# Side-chain choices for a nanobody against an aldehyde-activating protein

The target is an aldehyde-activating protein from Alphaproteobacteria. The site combines a helical stretch near its C-terminus with a neighbouring patch of strands and loops.

Target sequence: MQDMKHGKLGGCRCGQVRFQAKPPVLLTMACHCKGCQRMTASAFSLSEMYAGANFELLSGNPVQGGMKASPVHYVCPECSSWVYTKVSSTIGDFINVRATMFDAPDQSPPFLETCTAEKLDWVEIGAPHAYEKFPPHEKFSGLIQEFMARST

Starting nanobody (VHH): QVQLQESGGGLVQPGGSLRLSCAASGFTLRDYGMSWVRQAPGEGREWVSGIEANSDFADYADSVKGRFTIARDNVKNTLYLLMDSLKSDDTAVYYCAKFVMLTVNGLLTVDMSWGQGTQVTVSS

Predicted complex (target, then binder):
């Protein structure tokens, strides 16, 4: 379980896009925004956030999906699976991997909920942190530290 | 070599106070995010407080807000946790943690490293 130097493997529904993501996971999140609802055809998106250097595409040529804007969503051009999202920042790139694209998805509930103001009323996740929109910018470092403390 | 050495723990009565210290060696403490994390027996780790790199911005878990204060002494290269109004629920091993979230040549590095901890016991 703790042999994380090789990373966790995953891919799209059809198998053409393959990736690995190496520890540490920085945050696990459920996003309730309408955009995520539409992209998943579901109540929310689930993601694991990684530093960009920890994510590696192994095969396939994912293309930009969703909006032509930042952040950039990547989908498999064959099966349309939403695989990951690239979030660029002044300190580098973060990759939000869709949690269910991993071959062995983490069974733990998400640590953070965002955009709960847009949540479908019947959904109850109960993450330890929840925000009507997004955490204030200054809170992100502390949330990452708290999550990493729990996981390591 | 990075080293973090916690001290200042002990046995106190409810309502008492303690000051924990974390002496850092091998790096300049001000350049990194620093935090205190605690672990009670049979429990998972709980983040208590953190202070940002090159800043006085500090944050606290709800369970300790208003009772604990994190402080950094850059001259002594030491992190402190000032603990007031202690409760039995505060009983735990307290760890000092160094947090790295930096970019070198366009590569984001995120890591966290720990001291050995100091025991705080609050009992009547």
């Amino acid at each position: 379980m703790q042999d994380m130097k090789h990373g966790k493997l995953g891919g799209c529904r059809c198998g053409q896009v393959r990736f690995q993501a190496k520890p540490p996971v920085l945050l696990t999140m459920a996003c309730h925004c309408k955009g995520c609802q539409r992209m998943t055809a579901s109540a929310f998106s689930l993601s694991e956030m990684y530093a960009g250097a920890n994510f590696e595409l192994l095969s396939g040529n994912p293309v930009q999906g969703g909006m032509k804007a930042s952040p950039v969503h990547y989908v498999c051009p064959e099966c349309s699976s939403w695989v990951y999202t690239k979030v660029s920042s002044t300190i580098g790139d973060f990759i939000n991997v869709r949690a269910t694209m991993f071959d062995a998805p983490d069974q733990s509930p998400p640590f953070l909920e965002t955009c709960t103001a847009e949540k479908l009323d019947w959904v109850e996740i109960g993450a330890p942190h929840a925000y009507e929109k997004f955490p204030p910018h200054e809170k992100f470092s502390g949330l990452i530290q708290e999550f990493m403390a729990r996981s390591t | 070599q990075v080293q973090l050495q916690e001290s200042g723990g002990g046995l106190v009565q409810p309502g008492g106070s303690l000051r924990l210290s974390c002496a850092a060696s091998g790096f300049t403490l001000r350049d990194y995010g620093m935090s205190w994390v605690r672990q009670a027996p049979g429990e998972g780790r709980e983040w208590v407080s953190g202070i940002e790199a090159n800043s006085d911005f500090a944050d606290y878990a709800d369970s300790v807000k208003g009772r604990f204060t994190i402080a950094r002494d850059n001259v002594k290269n030491t992190l402190y946790l000032l603990m007031d109004s202690l409760k039995s629920d505060d009983t735990a091993v307290y760890y000092c943690a160094k947090f790295v979230m930096l970019t070198v040549n366009g590569l984001l590095t995120v890591d966290m490293s720990w001291g050995q901890g100091t025991q705080v016991t609050v009992s009547s």

Every verdict on binding here comes from a prediction of the interface, so structures and outcomes alike are computed, not measured. Numbering runs sequentially along each chain and follows no antibody scheme. All edits are to the binder, and they carry forward only if the variant beats the best design so far.

## 1. Leucine 108 to lysine, valine 110 to leucine

In CDR3, Leu108 rests against the target's Ala51, Ile91 and Phe94, and Val110 against its Leu26 and Met148. Honestly, this variant looks like a big step backward in predicted binding. No reliable complex emerges, plausibly because burying lysine's charge in a greasy patch is costly.

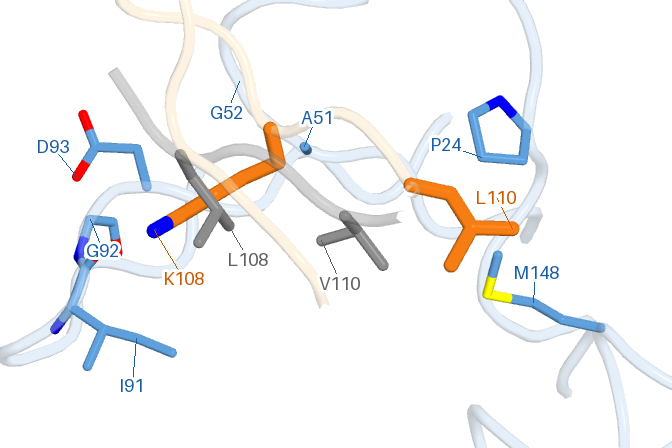
Leucine 108 to lysine and valine 110 to leucine on the earlier pose, with old side chains gray, new ones orange, and target residues including Ala51, Ile91 and Met148 blue. Dashes in these pictures mark polar contacts in a single prediction; the text counts only contacts that most of the models share.

## 2. Leucine 108 to tyrosine, valine 110 to leucine

The same two hydrophobic contacts change, now with a ring at 108. If these edits go ahead, the starting design is expected to remain much the better binder. The variant cannot be placed with confidence. Tyrosine is uncharged, so extra bulk at either position may be the trouble.

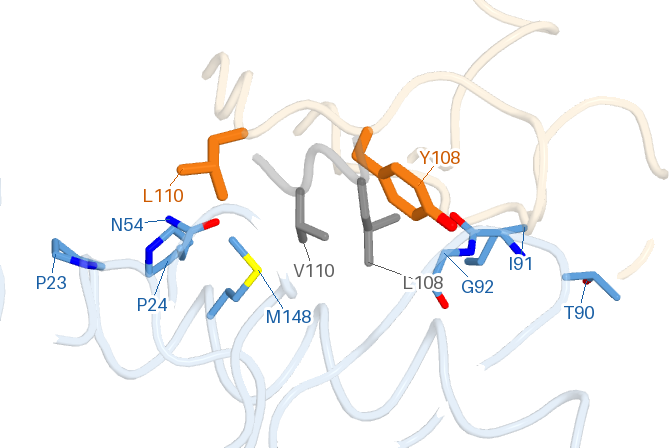
Leucine 108 to tyrosine and valine 110 to leucine on the earlier pose, near target Pro24, Ile91 and Met148.

## 3. Phenylalanine 57 to serine, leucine 108 to asparagine

Phe57 in CDR2 lies against target Glu138, while Leu108 covers the patch around target Ile91. Try these together and binding drops sharply, per the model. There is no convincing pose, probably because both edits give up nonpolar surface.

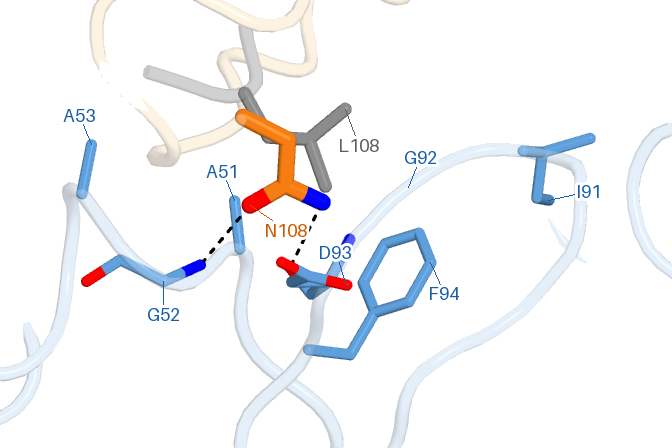
Leucine 108 to asparagine beside target Ala51, Ile91 and Phe94.

## 4. Threonine 103 to tryptophan, leucine 108 to tyrosine

Thr103 in CDR3 hydrogen-bonds to the backbone of target Ile91, a residue Leu108 also touches. Predicted binding after these edits is far worse than that of the best design so far. The docking is uncertain, and two large rings may crowd this corner.

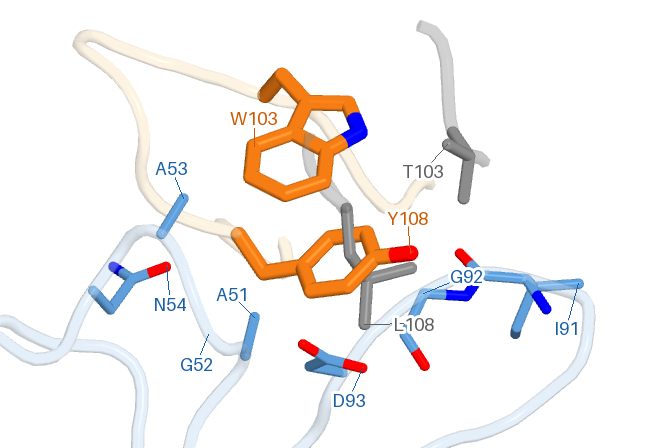
Threonine 103 to tryptophan and leucine 108 to tyrosine on the earlier pose, near target Ala51, Ile91 and Asp93.

## 5. Valine 100 to threonine, methionine 112 to isoleucine

Within CDR3, Val100 has no lasting target contact, whereas Met112 lies along the target's Gln145 and Met148. Frankly, the prediction makes this look like a large setback. No dependable pose results. Branched isoleucine may follow the helix less well than flexible methionine, or threonine may unsettle the loop.

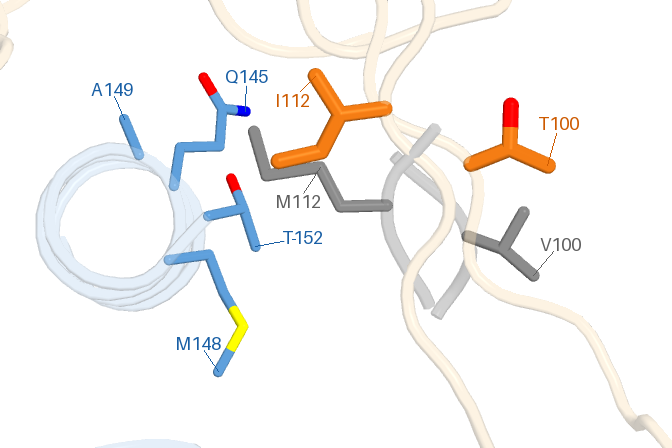
Valine 100 to threonine and methionine 112 to isoleucine, with target Gln145, Met148 and Ala149.

## 6. Serine 35 to tyrosine, valine 110 to tryptophan

Ser35 in CDR1 hydrogen-bonds to target Gln145, and Val110 meets target Leu26 and Met148. Make these edits, and the starting design is predicted to bind far better than the result. The variant finds no clear fit, which suggests that at least one of these spots lacks room for a ring.

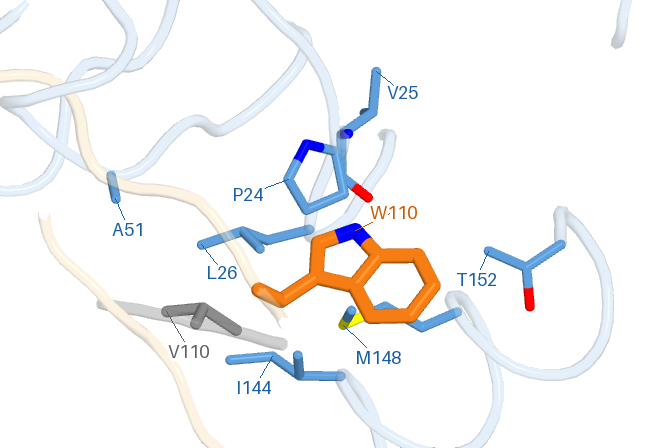
Valine 110 to tryptophan on the earlier pose, near target Leu26, Ile144 and Met148.

## 7. Methionine 34 to leucine, phenylalanine 99 to tyrosine

Met34 in CDR1 only grazes target Gln145, while Phe99 in CDR3 presses on target Ile144 and Gln145. With this pair, modelled binding falls steeply. No trustworthy contacts can be read. The added hydroxyl may be hard to bury, or the edit at 34, usually an inward-facing position, may disturb the nanobody's core.

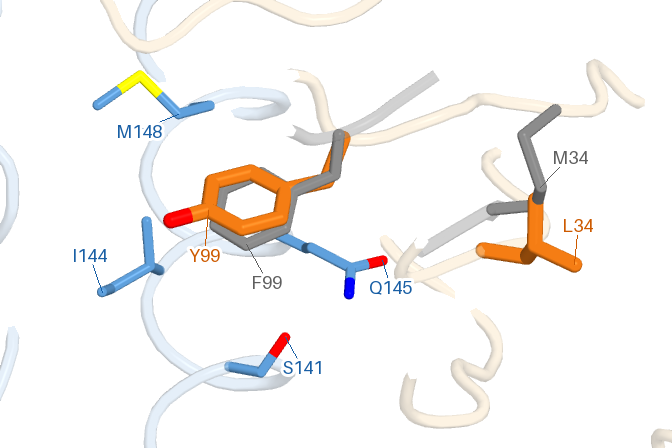
Methionine 34 to leucine and phenylalanine 99 to tyrosine, with target Ile144 and Gln145.

## 8. Phenylalanine 99 to asparagine, threonine 103 to phenylalanine

Phe99 sits on the target helix, and Thr103 bonds to the backbone of target Ile91. Computed binding afterwards is much weaker than the starting design's, and the placement is unreliable. Asparagine likely covers target Ile144 poorly, and phenylalanine has no hydroxyl for hydrogen bonding.

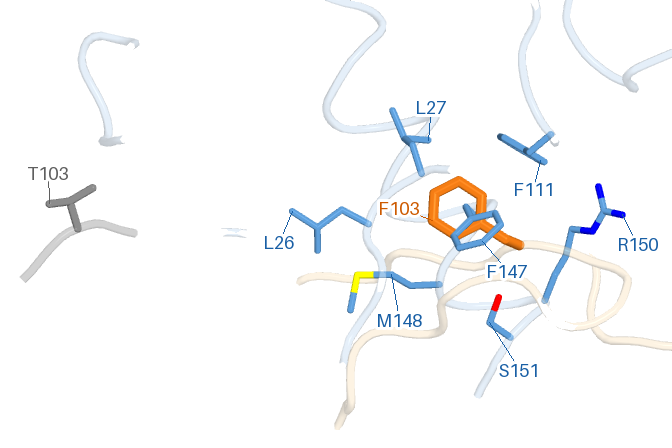
Threonine 103 to phenylalanine on the earlier pose, with target Leu26, Phe147 and Met148.

## 9. Methionine 101 to asparagine, leucine 108 to valine

Met101 in CDR3 spans the target's Ile91, Ser141 and Ile144, sharing the first with Leu108. Honestly, this looks like a major loss in predicted binding. No firm pose appears, perhaps because the shorter side chains fail to reach around target Ile91.

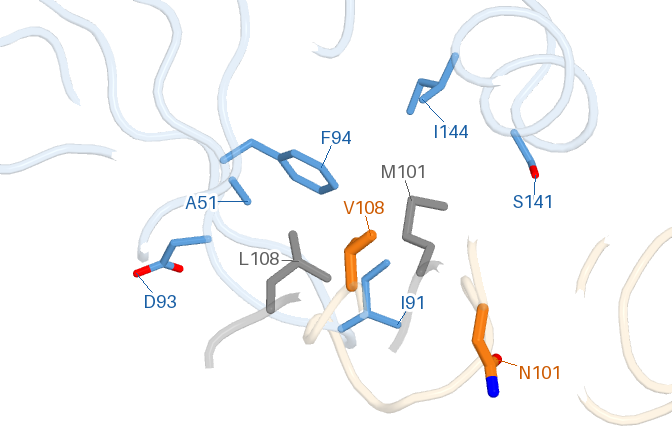
Methionine 101 to asparagine and leucine 108 to valine on the earlier pose, near target Ile91, Phe94 and Ile144.

## 10. Threonine 103 to lysine, threonine 109 to valine

Thr103 has its hydrogen bond to target Ile91, while Thr109, also in CDR3, makes no consistent contact. If these edits go ahead, the starting design is predicted to be outperformed, so both carry forward.

Lys103 lies against target Ile91 and hydrogen-bonds to the backbone of target Thr90. Lysine plausibly suits this loop because it offers a slim hydrocarbon stem with a polar tip. Val109 still has no regular contact but could help shape CDR3, so neither edit gets sole credit.

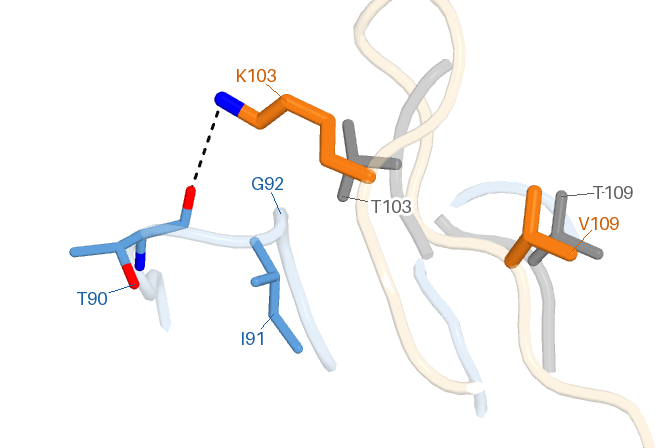
Threonine 103 to lysine and threonine 109 to valine, with target Thr90, Ile91 and Gly92.

## 11. Phenylalanine 99 to leucine, aspartate 111 to alanine

Phe99 contacts target Ile144 and Gln145, and Asp111 in CDR3 just brushes target Met148. Try this pair and binding rises, per the model, making this the best design so far.

Leu99 keeps both contacts and adds target Ser141, while Ala111 remains marginal. Elsewhere, binder Glu52 settles against target Glu138, and Phe57 against target Glu138 and Lys139. In exchange, Lys103 loses its hydrogen bond and Val110 leaves target Met148. The smaller leucine may let the helix seat closer to CDR2, though removing the charge at 111 could matter too.

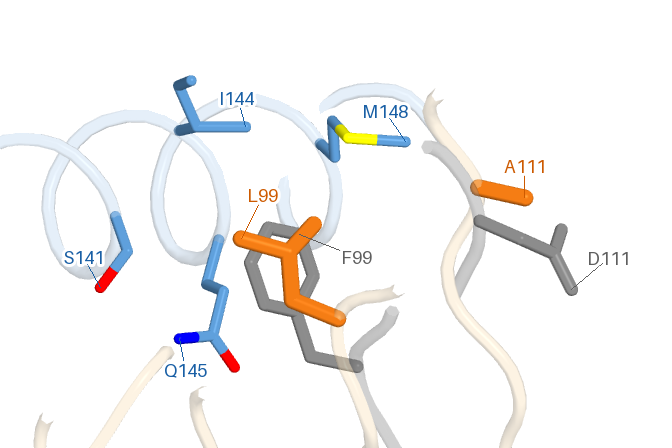
Phenylalanine 99 to leucine and aspartate 111 to alanine, with target Ser141, Ile144, Gln145 and Met148.

## 12. Phenylalanine 57 to aspartate, leucine 102 to glutamate

Phe57 now leans on target Glu138 and Lys139, and Leu102 in CDR3 skims target Ile91. Predicted binding after these edits is far below that of the best design so far. The nanobody adopts a different pose, in which Glu102 hydrogen-bonds to target Thr90 and Asp57 has no stable partner. Losing the ring and putting an acid near target Glu138 may both hurt.

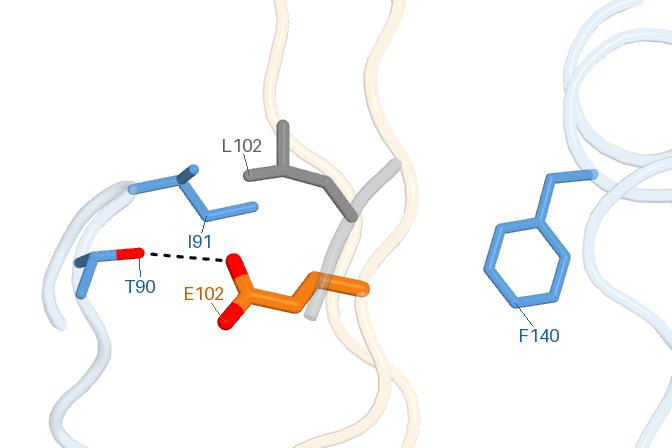
Leucine 102 to glutamate near target Thr90 and Ile91, with the old binder laid onto the new pose.

## 13. Methionine 101 to serine, leucine 107 to phenylalanine

In CDR3, Met101 touches target Ile91 and Leu107 touches target Ala53. Candidly, the model makes this look like a long step backward. It yields no credible arrangement. Serine may be too short and polar to cover Ile91, and the ring may sit awkwardly against Ala53.

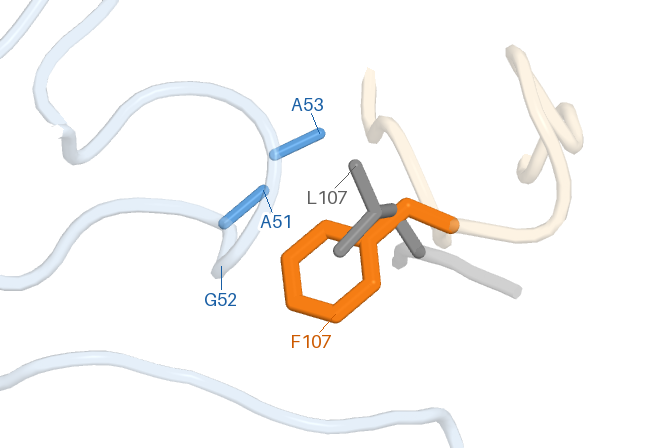
Leucine 107 to phenylalanine beside target Ala51, Gly52 and Ala53.

## 14. Valine 109 to glutamine, valine 110 to threonine

Val109 lightly touches target Ala51 and Ala53, while Val110 nestles against target Leu26 and Ala51. If these go in, the best design so far is expected to stay far ahead. The pose is unresolved. Threonine is close to valine in shape, so its polarity is a suspect, although glutamine may share the blame.

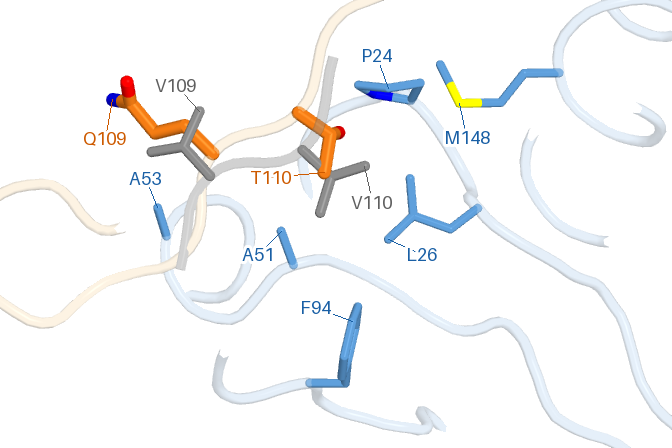
Valine 109 to glutamine and valine 110 to threonine, with target Leu26, Ala51 and Ala53.

## 15. Aspartate 59 to tryptophan, leucine 99 to isoleucine

Asp59 in CDR2 forms a salt bridge with target Lys139, and Leu99 fits against target Ser141, Ile144 and Gln145. With both edits, computed binding drops heavily, leaving no reliable pose. Tryptophan cannot form that bridge, and isoleucine's branch near the backbone may suit the helix poorly.

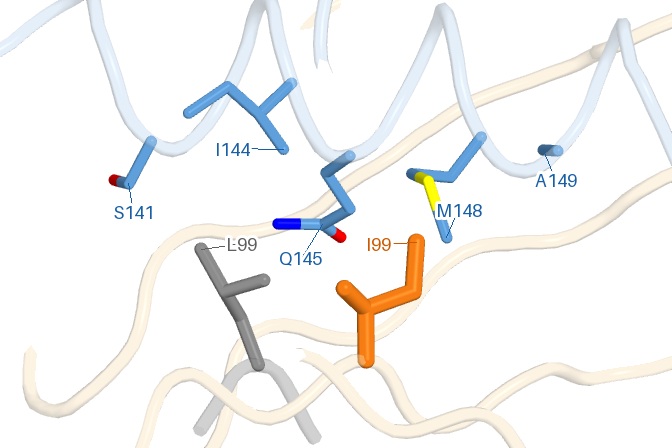
Leucine 99 to isoleucine beside target Ser141, Ile144 and Gln145.

## 16. Leucine 99 to isoleucine, leucine 107 to tryptophan

Leu99 holds the target helix, and Leu107 rests on target Ala53. Modelled binding afterwards is much worse than that of the best design so far, and the docking is doubtful. Isoleucine again comes under suspicion, but tryptophan's bulk could be enough by itself.

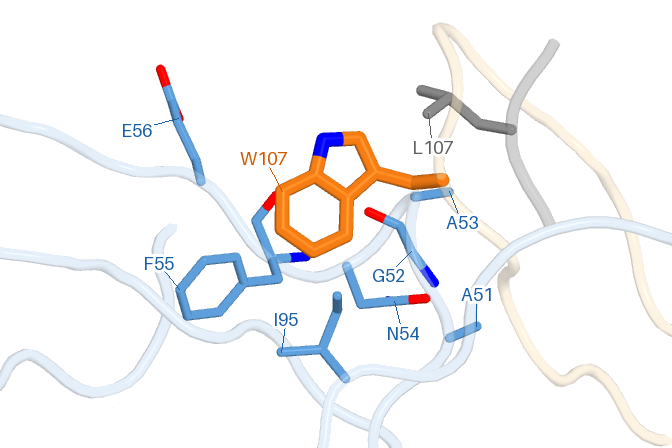
Leucine 107 to tryptophan on the earlier pose, near target Gly52, Ala53 and Asn54.

## 17. Glutamate 52 to isoleucine, leucine 107 to valine

Glu52 in CDR2 contacts target Glu138, and Leu107 contacts target Ala53. Honestly, predicted binding looks far poorer. Ile52 still meets Glu138, but Val107 hardly reaches Ala53. The binder's Trp47, Phe57 and Leu108 also lose contact with target Gln145, Glu138 and Asp93, respectively, which suggests a loosening across the interface.

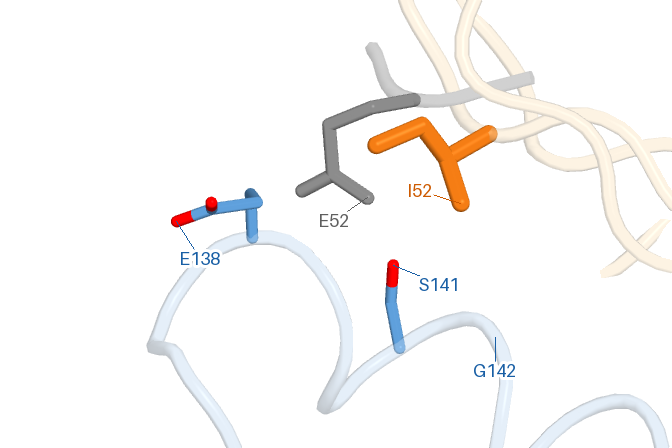
Glutamate 52 to isoleucine beside target Glu138, Ser141 and Gly142.

## 18. Serine 35 to lysine, glutamate 52 to asparagine

Ser35 hydrogen-bonds to target Gln145, and Glu52 lies against target Glu138. If these edits go ahead, the best design so far is predicted to remain the stronger binder by a wide margin. No well-defined complex forms in the model. Lysine, like tyrosine earlier, may be too large for position 35, though asparagine's part cannot be separated out.

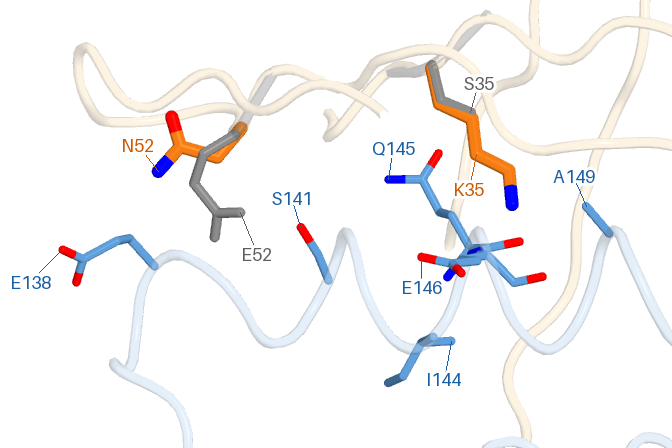
Serine 35 to lysine and glutamate 52 to asparagine on the earlier pose, near target Glu138 and Gln145.

## What this target wants from a binder

The best design overall is variant 11, which carries phenylalanine 99 to leucine, threonine 103 to lysine, threonine 109 to valine and aspartate 111 to alanine. It is predicted to bind far better than the start, with a confidently modelled interface.

Final sequence: QVQLQESGGGLVQPGGSLRLSCAASGFTLRDYGMSWVRQAPGEGREWVSGIEANSDFADYADSVKGRFTIARDNVKNTLYLLMDSLKSDDTAVYYCAKLVMLKVNGLLVVAMSWGQGTQVTVSS

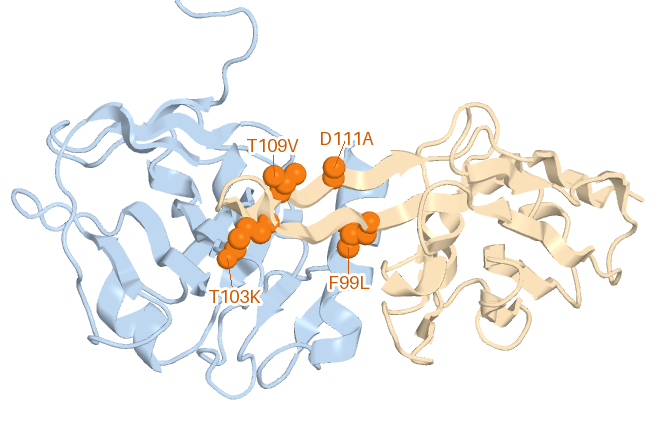
The whole final complex, with the target pale blue, the binder pale orange and side chains that differ from the start as orange spheres.

The predictions favor medium-sized hydrophobic side chains in CDR3. Leu99 and Met112 lie on the target helix, Met101 meets target Ile91, Leu107 meets target Ala53, and Val110 meets target Leu26 and Ala51. Leu108 covers target Ala51 and Ile91 through Phe94, and shares a backbone hydrogen bond with Ala53. At 103, slender lysine fits alongside target Ile91.

Along the helix, the favored design keeps a small hydrogen-bonding residue at 35 for target Gln145, Glu52 and an aromatic at 57 beside target Glu138, and an acid at 59 for target Lys139. The framework contributes too: Trp47 touches target Gln145 and Glu146, Val37 and Trp114 touch target Ala149, and Arg45 hydrogen-bonds to target Thr152.

The predictions disfavor variants that put polar groups or new rings at the hydrophobic CDR3 contacts, shorten or rebranch those side chains, enlarge Ser35, or give up Phe57 or Asp59. Because every edit comes paired with another, these preferences for single positions remain inferences.